Q: The site on this bacterial signal recognition particle target is mostly helical, with greasy and aromatic side chains set among polar and charged ones. How does an antibody cover the first kind without stranding the second? The starting sequences follow.

Target: MKLRYFGCCVLTLVVTEARAAASYEVVSNVGSVLAAEEFCGLNYDQPAIAAYIEKNVPADDMTFASSLNMQVIGVKAFQKEMSASQKTAHCTQIARVAKSYGFTK

Antibody Fv: VH: QVQLVQSGPEVKKPGASVKVSCKASGYTFTSLIISWVRQAPGQGLEWLGWILGKDGQTNYAQKFQGRVTMTTDTSTSTASMELRSLRSDDTAVYYCAREKVIKLERNEPNFIYILDPWGQGTLVTVSS VL: DIQMTQSPVSLSASVGDRVTITCRASQSIQKAVNWYQQKPGRAPKLLIYYASDLHTGGPSRFSGRGSETEFSLTISSLQPEDFATYYCQQFDHLPVTFGQGTKLEIK

Predicted starting complex, target first:
């Protein structure tokens, strides 16, 4: 009965280290695209948004909803200041990014 | 053109509470995001959390969870931060600052966060 | 939490000197770093955002660089008004954290 305790310690060390909030990049990308749906006249697939979040945001990230809401508010404030040409450039980029995320066809 | 004007200095005893206010002007308050940052004398900067002007949703730094409450009053365009159970090491200048999203002109994700502008600061002194 | 470690903690320099202040993150944060300047008795003021972009109206003698874990702020030719404390700040993950600051003093 020599090896009964050593194997259990190795498995527990691997599991405990993967707890992080989503990076600003994930929050910024999702929030910017979501803030622009109405602004750019887009119509997103709601299940596709949920699938993207499930894939890219840790399930135990308790800050994601508030961070996303903060990003959306901030981007909408920026959108109010855009000229017509800036809006056209912005919405062209958003449409491309939304398609790459699978939010649109 | 956003301006943030804070309430005046406070002197408190240990165990008391303090409420610092931050009045915003020059922009629609419900579109603002207000962060709170403090600076102990001769020390660096420490973030306490943010509050959204739209609905008062907050995110607090874990260190202050349970001791801090942030609120908004949209009728006065004012954000407030209350710190409870004060200790001498809570002596600091408390700043409000606008958390602003700005667009990068690049092929990448387009927005990043900055703190601009800052309020003038409110000295809170905690002493016996 | 992500720790931001600045060096040096303080620095004495002369007008006209080239100075570099460094900031190290405890994990990779890509380019999610801002730099602030603070003069005594005043609020911090944004100087550099996103590691390398000069804030509008900032003097061109200030530059930032870096990515991942290593970042620096350089002043190419120090002016009298540049004597201040400088802070790096990460925004990649909550909580927002700052370096401990670098005090730049006149020699």
């Amino acid at each position: 009965m020599k090896l009964r305790y050593f194997g259990c310690c190795v498995l527990t060390l691997v599991v405990t280290e993967a707890r992080a909030a989503a990076s600003y990049e994930v929050v910024s990308n999702v929030g910017s695209v979501l803030a622009a749906e109405e602004f750019c006249g887009l119509n997103y697939d709601q299940p596709a948004i949920a699938a993207y979040i499930e894939k890219n945001v840790p399930a135990d990230d308790m800050t994601f909803a508030s961070s996303l809401n903060m990003q959306v508010i901030g981007v909408k404030a920026f959108q109010k200041e855009m000229s017509a040409s800036q809006k056209t450039a912005h919405c062209t980029q958003i449409a491309r990014v939304a398609k790459s995320y699978g939010f649109t066809k | 053109q956003v301006q943030l004007v804070q309430s005046g200095p406070e002197v408190k005893k240990p165990g008391a509470s303090v409420k610092v206010s931050c009045k915003a002007s020059g922009y629609t308050f419900t579109s603002l995001i207000i962060s709170w940052v403090r600076q102990a004398p001769g020390q660096g900067l420490e973030w306490l959390g943010w509050i959204l002007g739209k609905d008062g949703q907050t995110n607090y730094a874990q260190k202050f969870q349970g001791r801090v409450t942030m609120t908004t009053d949209t009728s006065t365009s004012t954000a407030s931060m209350e710190l409870r159970s004060l200790r001498s090491d809570d002596t600091a200048v408390y700043y409000c600052a606008r958390e602003k999203v700005i667009k990068l002109e690049r092929n990448e994700p387009n927005f990043i966060y900055i703190l601009d502008p800052w309020g003038q600061g409110t000295l809170v002194t905690v002493s016996s | 939490d992500i720790q931001m470690t600045q060096s040096p903690v303080s620095l004495s320099a002369s007008v006209g000197d080239r100075v570099t202040i460094t900031c190290r993150a405890s994990q990779s944060i890509q380019k999610a770093v801002n730099w602030y300047q603070q003069k005594p008795g005043r609020a911090p003021k944004l100087l550099i955002y996103y590691a390398s972009d000069l804030h509008t109206g900032g003097p061109s003698r200030f530059s930032g660089r870096g990515s991942e874990t290593e970042f620096s702020l350089t002043i190419s030719s120090l002016q009298p008004e540049d004597f201040a404390t400088y802070y790096c700040q990460q925004f990649d993950h909550l909580p927002v954290t700052f370096g401990q600051g670098t005090k730049l003093e006149i020699k």

A: It has to match shape and polarity together. All structures and binding effects here come from prediction, not laboratory measurement. Numbering runs sequentially along each chain, and each round modifies the best design so far.

Q: Heavy-chain I33 in CDR-H1 rests on target M70 and I73, while light-chain H93 in CDR-L3 touches target A21 and S23. Does I33->L / H93->F enhance binding?

A: No, predicted binding is greatly diminished. No reliable complex emerges, so contacts cannot show which change is responsible.

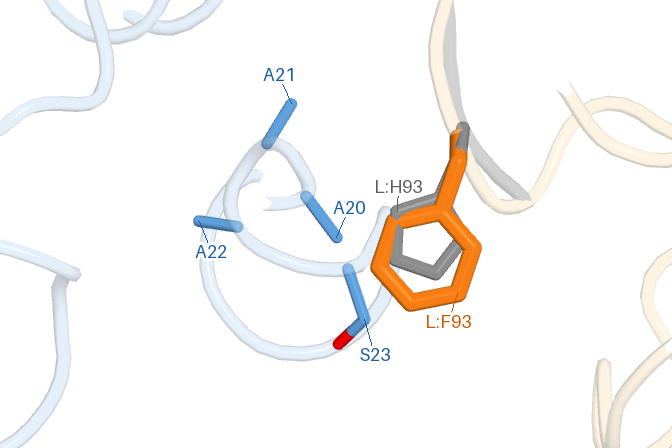
Light-chain H93->F near target A21 and S23, with the old side chain gray, the new one orange and target residues blue. In every panel, a dashed line is a polar contact in that particular model; the description keeps to bonds found in a majority of the models.

Q: Light-chain Q30 in CDR-L1 hydrogen-bonds to target E25. Could Q30->D weaken the interaction?

A: Unlikely; it is predicted to strengthen it, and the change is kept. D30 lies against target Y24 and hydrogen-bonds to it, which apparently outweighs the like charge of nearby E25.

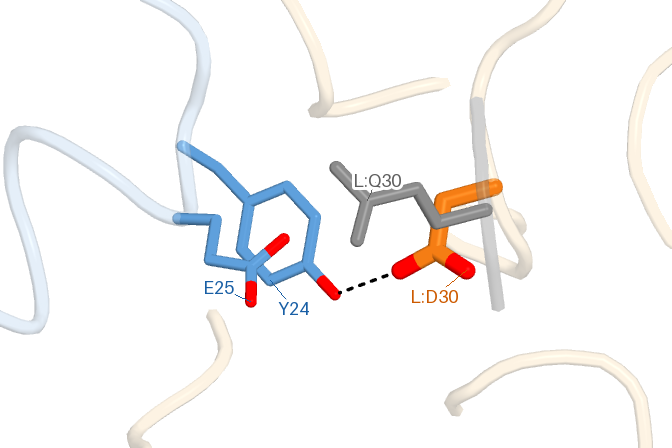
Light-chain Q30->D with target Y24 and E25.

Q: Light-chain D30 and A32 both touch target Y24. Does D30->H / A32->L hold on more tightly?

A: Seemingly not; its modelled grip loosens. L32 still meets Y24, but H30 merely grazes target E25. Losing the aspartate's hydrogen bond may matter, as may leucine's bulk.

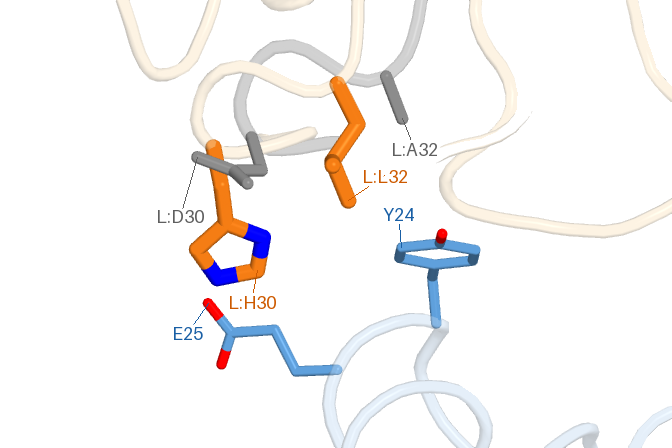
Light-chain D30->H / A32->L with target Y24 and E25.

Q: In CDR-H3, heavy-chain P109 touches target N29, S32 and V97, and heavy-chain Y113 contacts target M70 and Q71. What does P109->N / Y113->H do to engagement?

A: Probably much weaker engagement, with no dependable placement predicted. Both replacements offer less nonpolar surface, a possible cause.

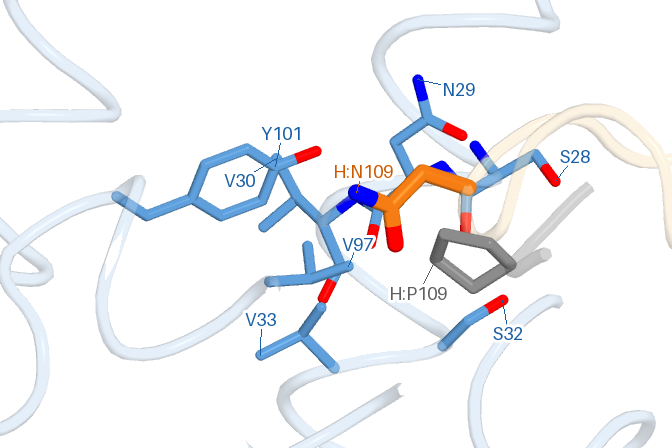
Heavy-chain P109->N laid onto the earlier pose, near target N29, S32 and V97.

Q: Heavy-chain L52 in CDR-H2 meets target N69, M70 and I73; heavy-chain F111 in CDR-H3 nestles against target S32, V75 and F78. Is L52->V / F111->R a gain or a loss?

A: A large predicted loss, with no credible binding position. Arginine's charge plausibly suits that greasy spot poorly, though V52 may contribute.

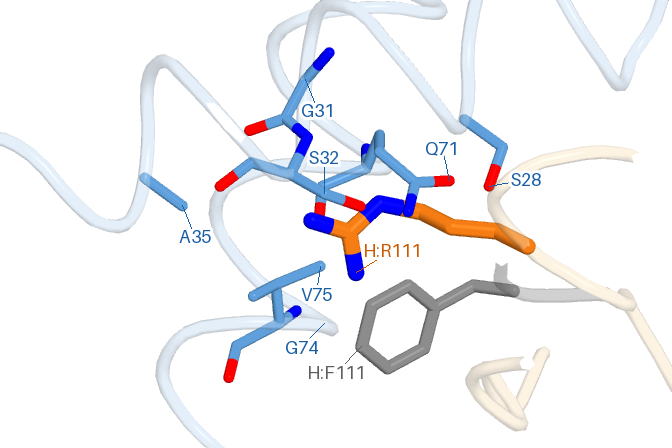
Heavy-chain F111->R laid onto the earlier pose, near target S28, S32 and V75.

Q: Heavy-chain I33 spans target M70 and I73, and light-chain D30 bonds to target Y24. Is binding enhanced by I33->V / D30->A?

A: No, it is computed to diminish. V33 retains M70 but not I73, and A30 gives up Y24. Both shorter side chains seem to surrender useful contact.

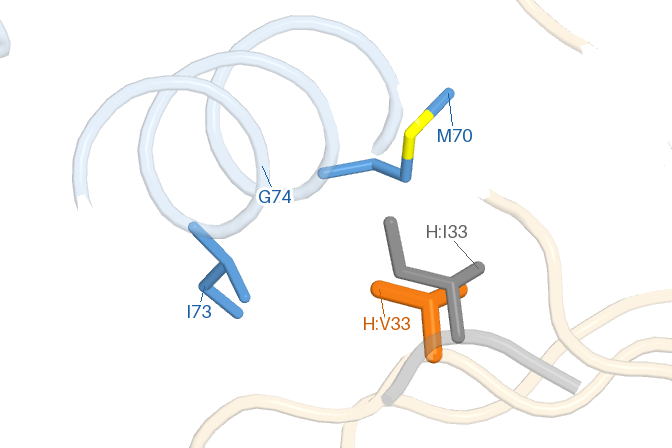
Heavy-chain I33->V with target M70 and I73.

Q: In CDR-H3, heavy-chain V101 touches target G74, and heavy-chain P109 meets target N29, S32 and V97. Could V101->M / P109->L weaken the interaction?

A: Unlikely; the prediction is a stronger one, and both changes carry forward. M101 extends to target V75, while the L109 backbone hydrogen-bonds to target S28 and S32. Better filling of the surface may explain it, despite lost hydrogen bonds from heavy-chain Y113 and light-chain D30.

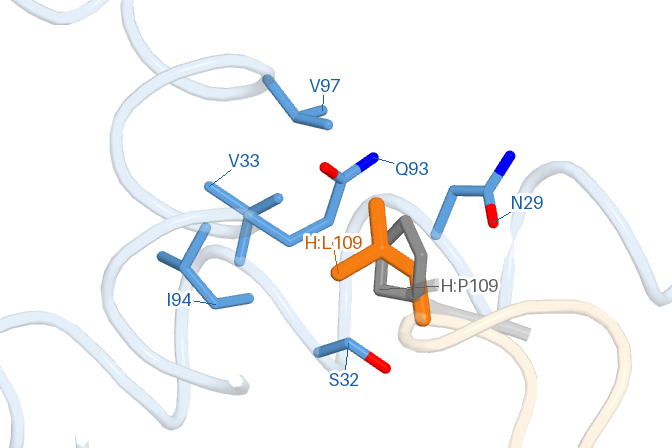
Heavy-chain P109->L with target N29, S32 and V97.

Q: Heavy-chain L52 covers target M70 and I73, and light-chain D92 in CDR-L3 hydrogen-bonds to the backbone of target Y24. Does L52->Q / D92->G hold on more tightly?

A: Seemingly not; the predicted grip loosens. Q52 keeps only I73, and G92 just brushes target A22 and Y24. Flexible glycine may leave this loop less well anchored.

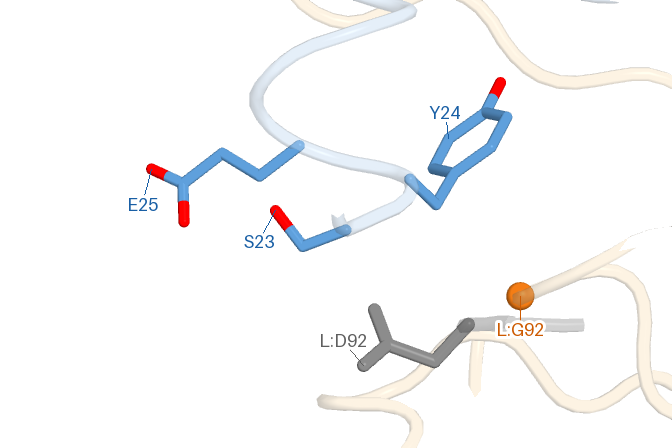
Light-chain D92->G with target S23, Y24 and E25.

Q: Heavy-chain K54 in CDR-H2 has no lasting target contact, and heavy-chain N110 in CDR-H3 skims target S28 and N29. What follows from K54->E / N110->L?

A: Probably stronger engagement, by prediction, making this the best design so far. L110 settles against target Y24, while E54 only grazes target I73. Leucine against an aromatic ring is a plausible benefit, but neither change is tried alone.

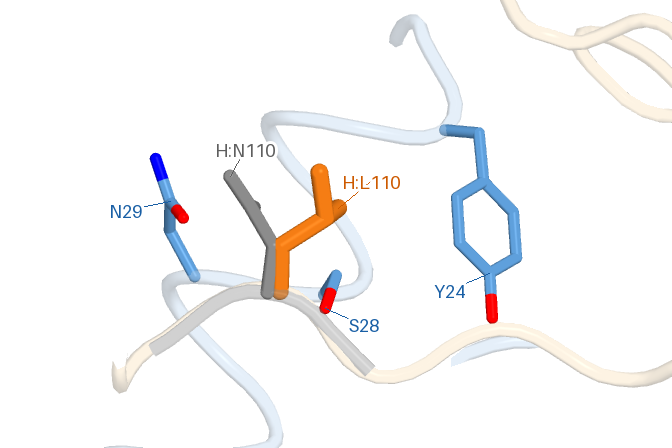
Heavy-chain N110->L with target Y24, S28 and N29.

Q: Heavy-chain K103 in CDR-H3 lies along target F78, and light-chain L94 in CDR-L3 touches target T63. Is K103->Q / L94->E a gain or a loss?

A: A predicted loss. Q103 keeps F78 and E94 hydrogen-bonds to target S66, but heavy-chain I33 and L52 leave target M70. The new bond may not repay the lost nonpolar contact.

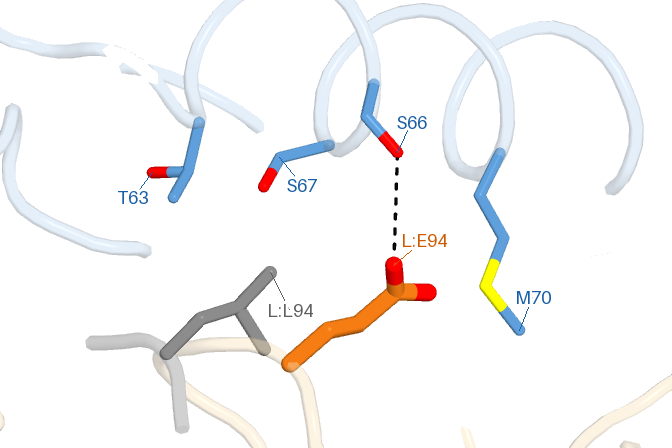
Light-chain L94->E with target T63, S66 and M70.

Q: Heavy-chain K103 again sits by target F78, and heavy-chain I112 in CDR-H3 leans on target Y24. Does K103->Q / I112->T enhance binding?

A: No, modelled binding is sharply diminished. Q103 still reaches F78, but T112 has no steady partner. The steeper fall than last round casts suspicion on the smaller, more polar threonine, without isolating it.

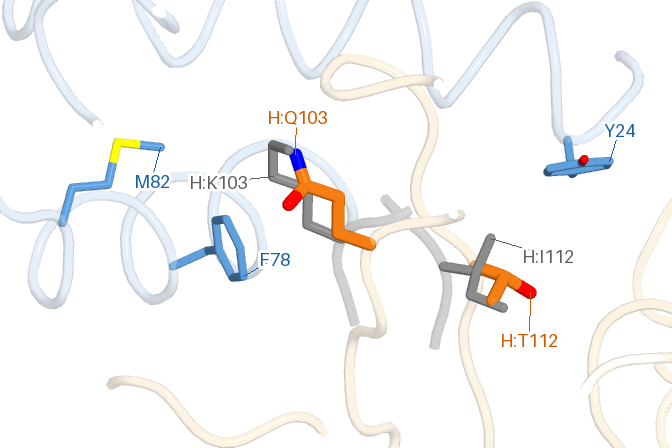
Heavy-chain K103->Q / I112->T with target Y24 and F78.

Q: Heavy-chain L109 contacts target S28, N29, S32 and V97; light-chain F91 in CDR-L3 presses on target Y24. Could L109->P / F91->V weaken the interaction?

A: Unlikely; it is expected to strengthen it, and both changes stay. The antibody repositions: the restored P109 meets target S32, I94 and V97, V91 scarcely reaches Y24, and heavy-chain R98 forms a salt bridge with target E81. A smaller residue at 91 may allow this fit, perhaps helped by proline's stiffness.

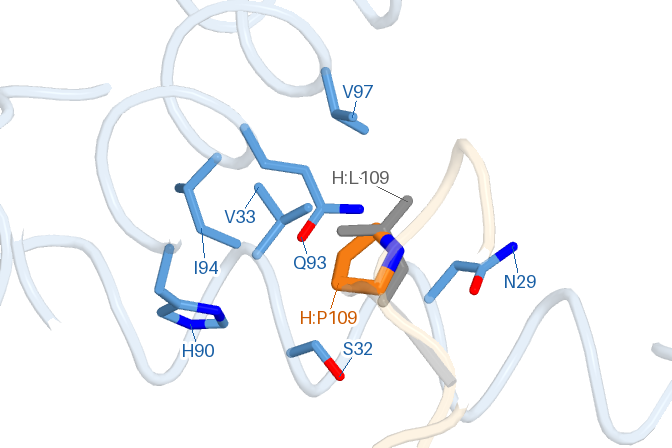
Heavy-chain L109->P with target S32, I94 and V97.

Q: Light-chain V91 makes only glancing contact with target Y24. Does V91->W hold on more tightly?

A: Seemingly not; the predicted grip loosens greatly. W91 does reach Y24, but the antibody shifts and the bridge from heavy-chain R98 to target E81 disappears. The large ring seems to buy local contact at the expense of the overall fit.

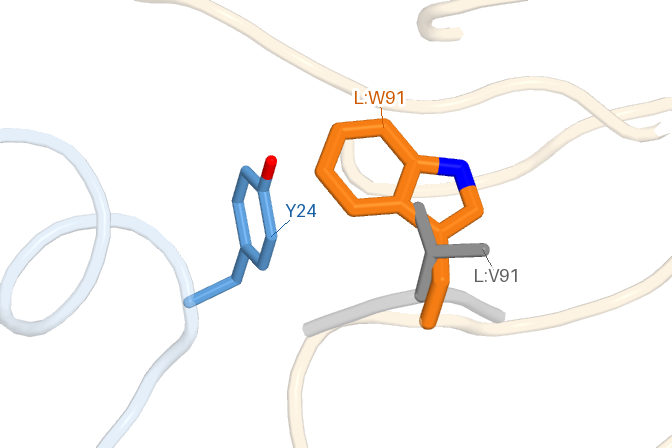
Light-chain V91->W near target Y24, with the old binder laid onto the new pose.

Q: Heavy-chain L52 touches target I73, and the backbone of heavy-chain N107 in CDR-H3 hydrogen-bonds to target Q93 and R96. What does L52->S / N107->T mean for engagement?

A: Probably no real change in predicted engagement, so neither is adopted. S52 loses its contact, and T107 keeps the backbone bond to Q93. These side chains appear to matter little in this pose.

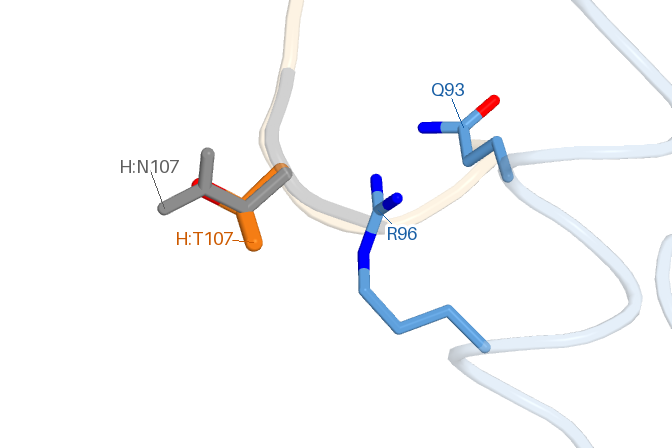
Heavy-chain N107->T with target Q93 and R96.

Q: Heavy-chain S31 in CDR-H1 brushes target A77 and K80; light-chain Y50 in CDR-L2 rests against target Y24. Is S31->K / Y50->R a gain or a loss?

A: A large computed loss. R50 trades Y24 for a salt bridge with target E25, K31 lies against the similarly charged K80, and heavy-chain R98 releases target E81. Repulsion or the lost aromatic contact could each be responsible.

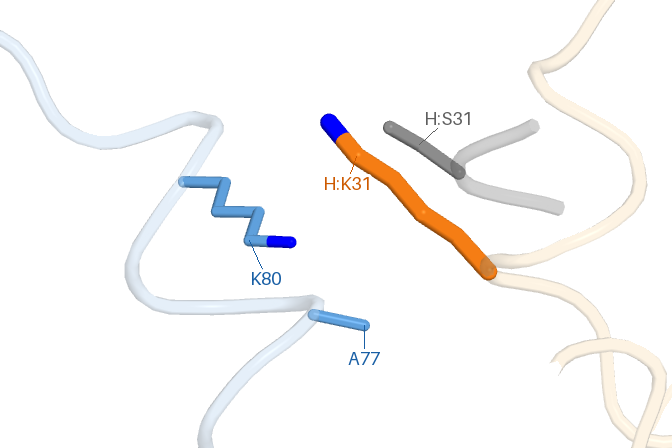
Heavy-chain S31->K with target A77 and K80.

Q: Heavy-chain E108 in CDR-H3 hydrogen-bonds to target N29 and Y101, and light-chain H93 to target T63. Is binding enhanced by E108->G / H93->V?

A: No, it is essentially unaltered in the prediction, and neither change is kept. G108 loses those bonds and V93 simply touches T63. Heavy-chain P109 and L110 pick up N29, which may compensate.

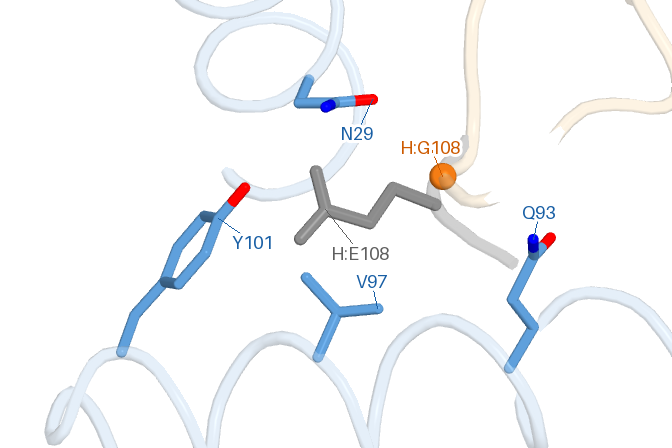
Heavy-chain E108->G with target N29 and Y101.

Q: Light-chain D30 hydrogen-bonds to the backbone of target Y24 and E25, and light-chain Y50 contacts Y24. Could D30->N / Y50->R weaken the interaction?

A: Yes, it likely does, by a large predicted margin. N30 loses the backbone bonds. R50 bonds to Y24 and bridges to E25, but heavy-chain R98 again leaves target E81. Both variants with R50 do this, suggesting that arginine there favors a poorer fit.

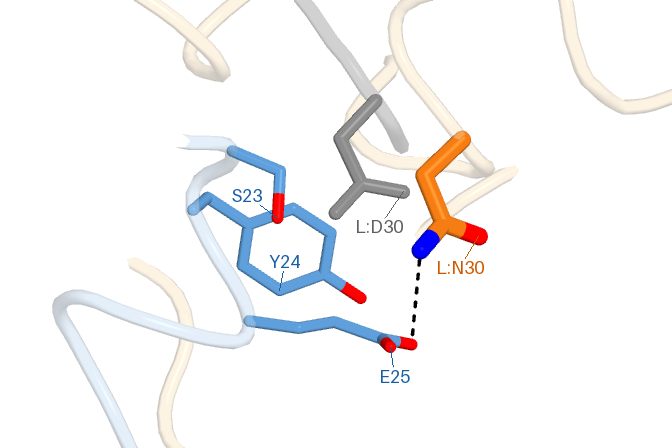
Light-chain D30->N with target S23, Y24 and E25.

Q: Which design comes out best overall?

A: The one from round 12, confidently modelled and predicted to bind far better than the start. It carries heavy-chain K54->E / V101->M / N110->L and light-chain Q30->D / F91->V. In this pose, heavy-chain E54 forms a salt bridge with target K80.

Final sequence: VH: QVQLVQSGPEVKKPGASVKVSCKASGYTFTSLIISWVRQAPGQGLEWLGWILGEDGQTNYAQKFQGRVTMTTDTSTSTASMELRSLRSDDTAVYYCAREKMIKLERNEPLFIYILDPWGQGTLVTVSS VL: DIQMTQSPVSLSASVGDRVTITCRASQSIDKAVNWYQQKPGRAPKLLIYYASDLHTGGPSRFSGRGSETEFSLTISSLQPEDFATYYCQQVDHLPVTFGQGTKLEIK

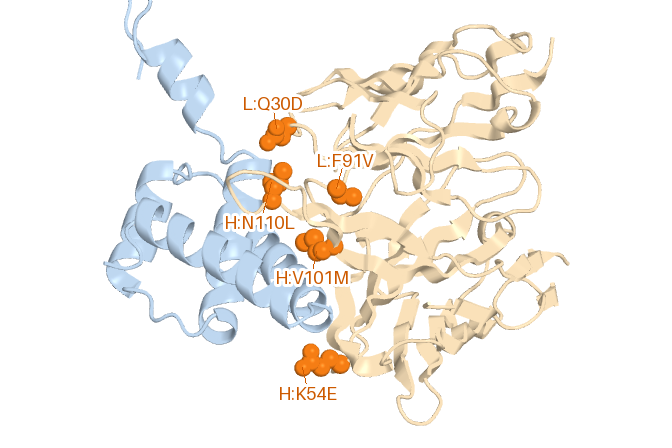
The whole final complex, with the target pale blue, the binder pale orange and side chains that differ from the start as orange spheres.

Q: What does this target want from a binder?

A: The predictions favor a nonpolar CDR-H3 core: heavy-chain M101 and F111 against target V75 and F78, P109 against target I94 and V97, and Y113 over target M70 and G74. Around target Y24 they favor heavy-chain L110 and light-chain A32 and Y50, with light-chain D30 bonding to the target backbone and a small residue at light-chain 91. At the edge, heavy-chain R98 and E54 complement target E81 and K80.

They disfavor tryptophan at light-chain 91. From paired changes, they also caution against arginine at light-chain 50 or heavy-chain 111, threonine at heavy-chain 112, and replacing light-chain D30 or D92. Heavy-chain 107 and 108 look more tolerant. Throughout, an added contact seems to help only when the rest of the interface stays well seated.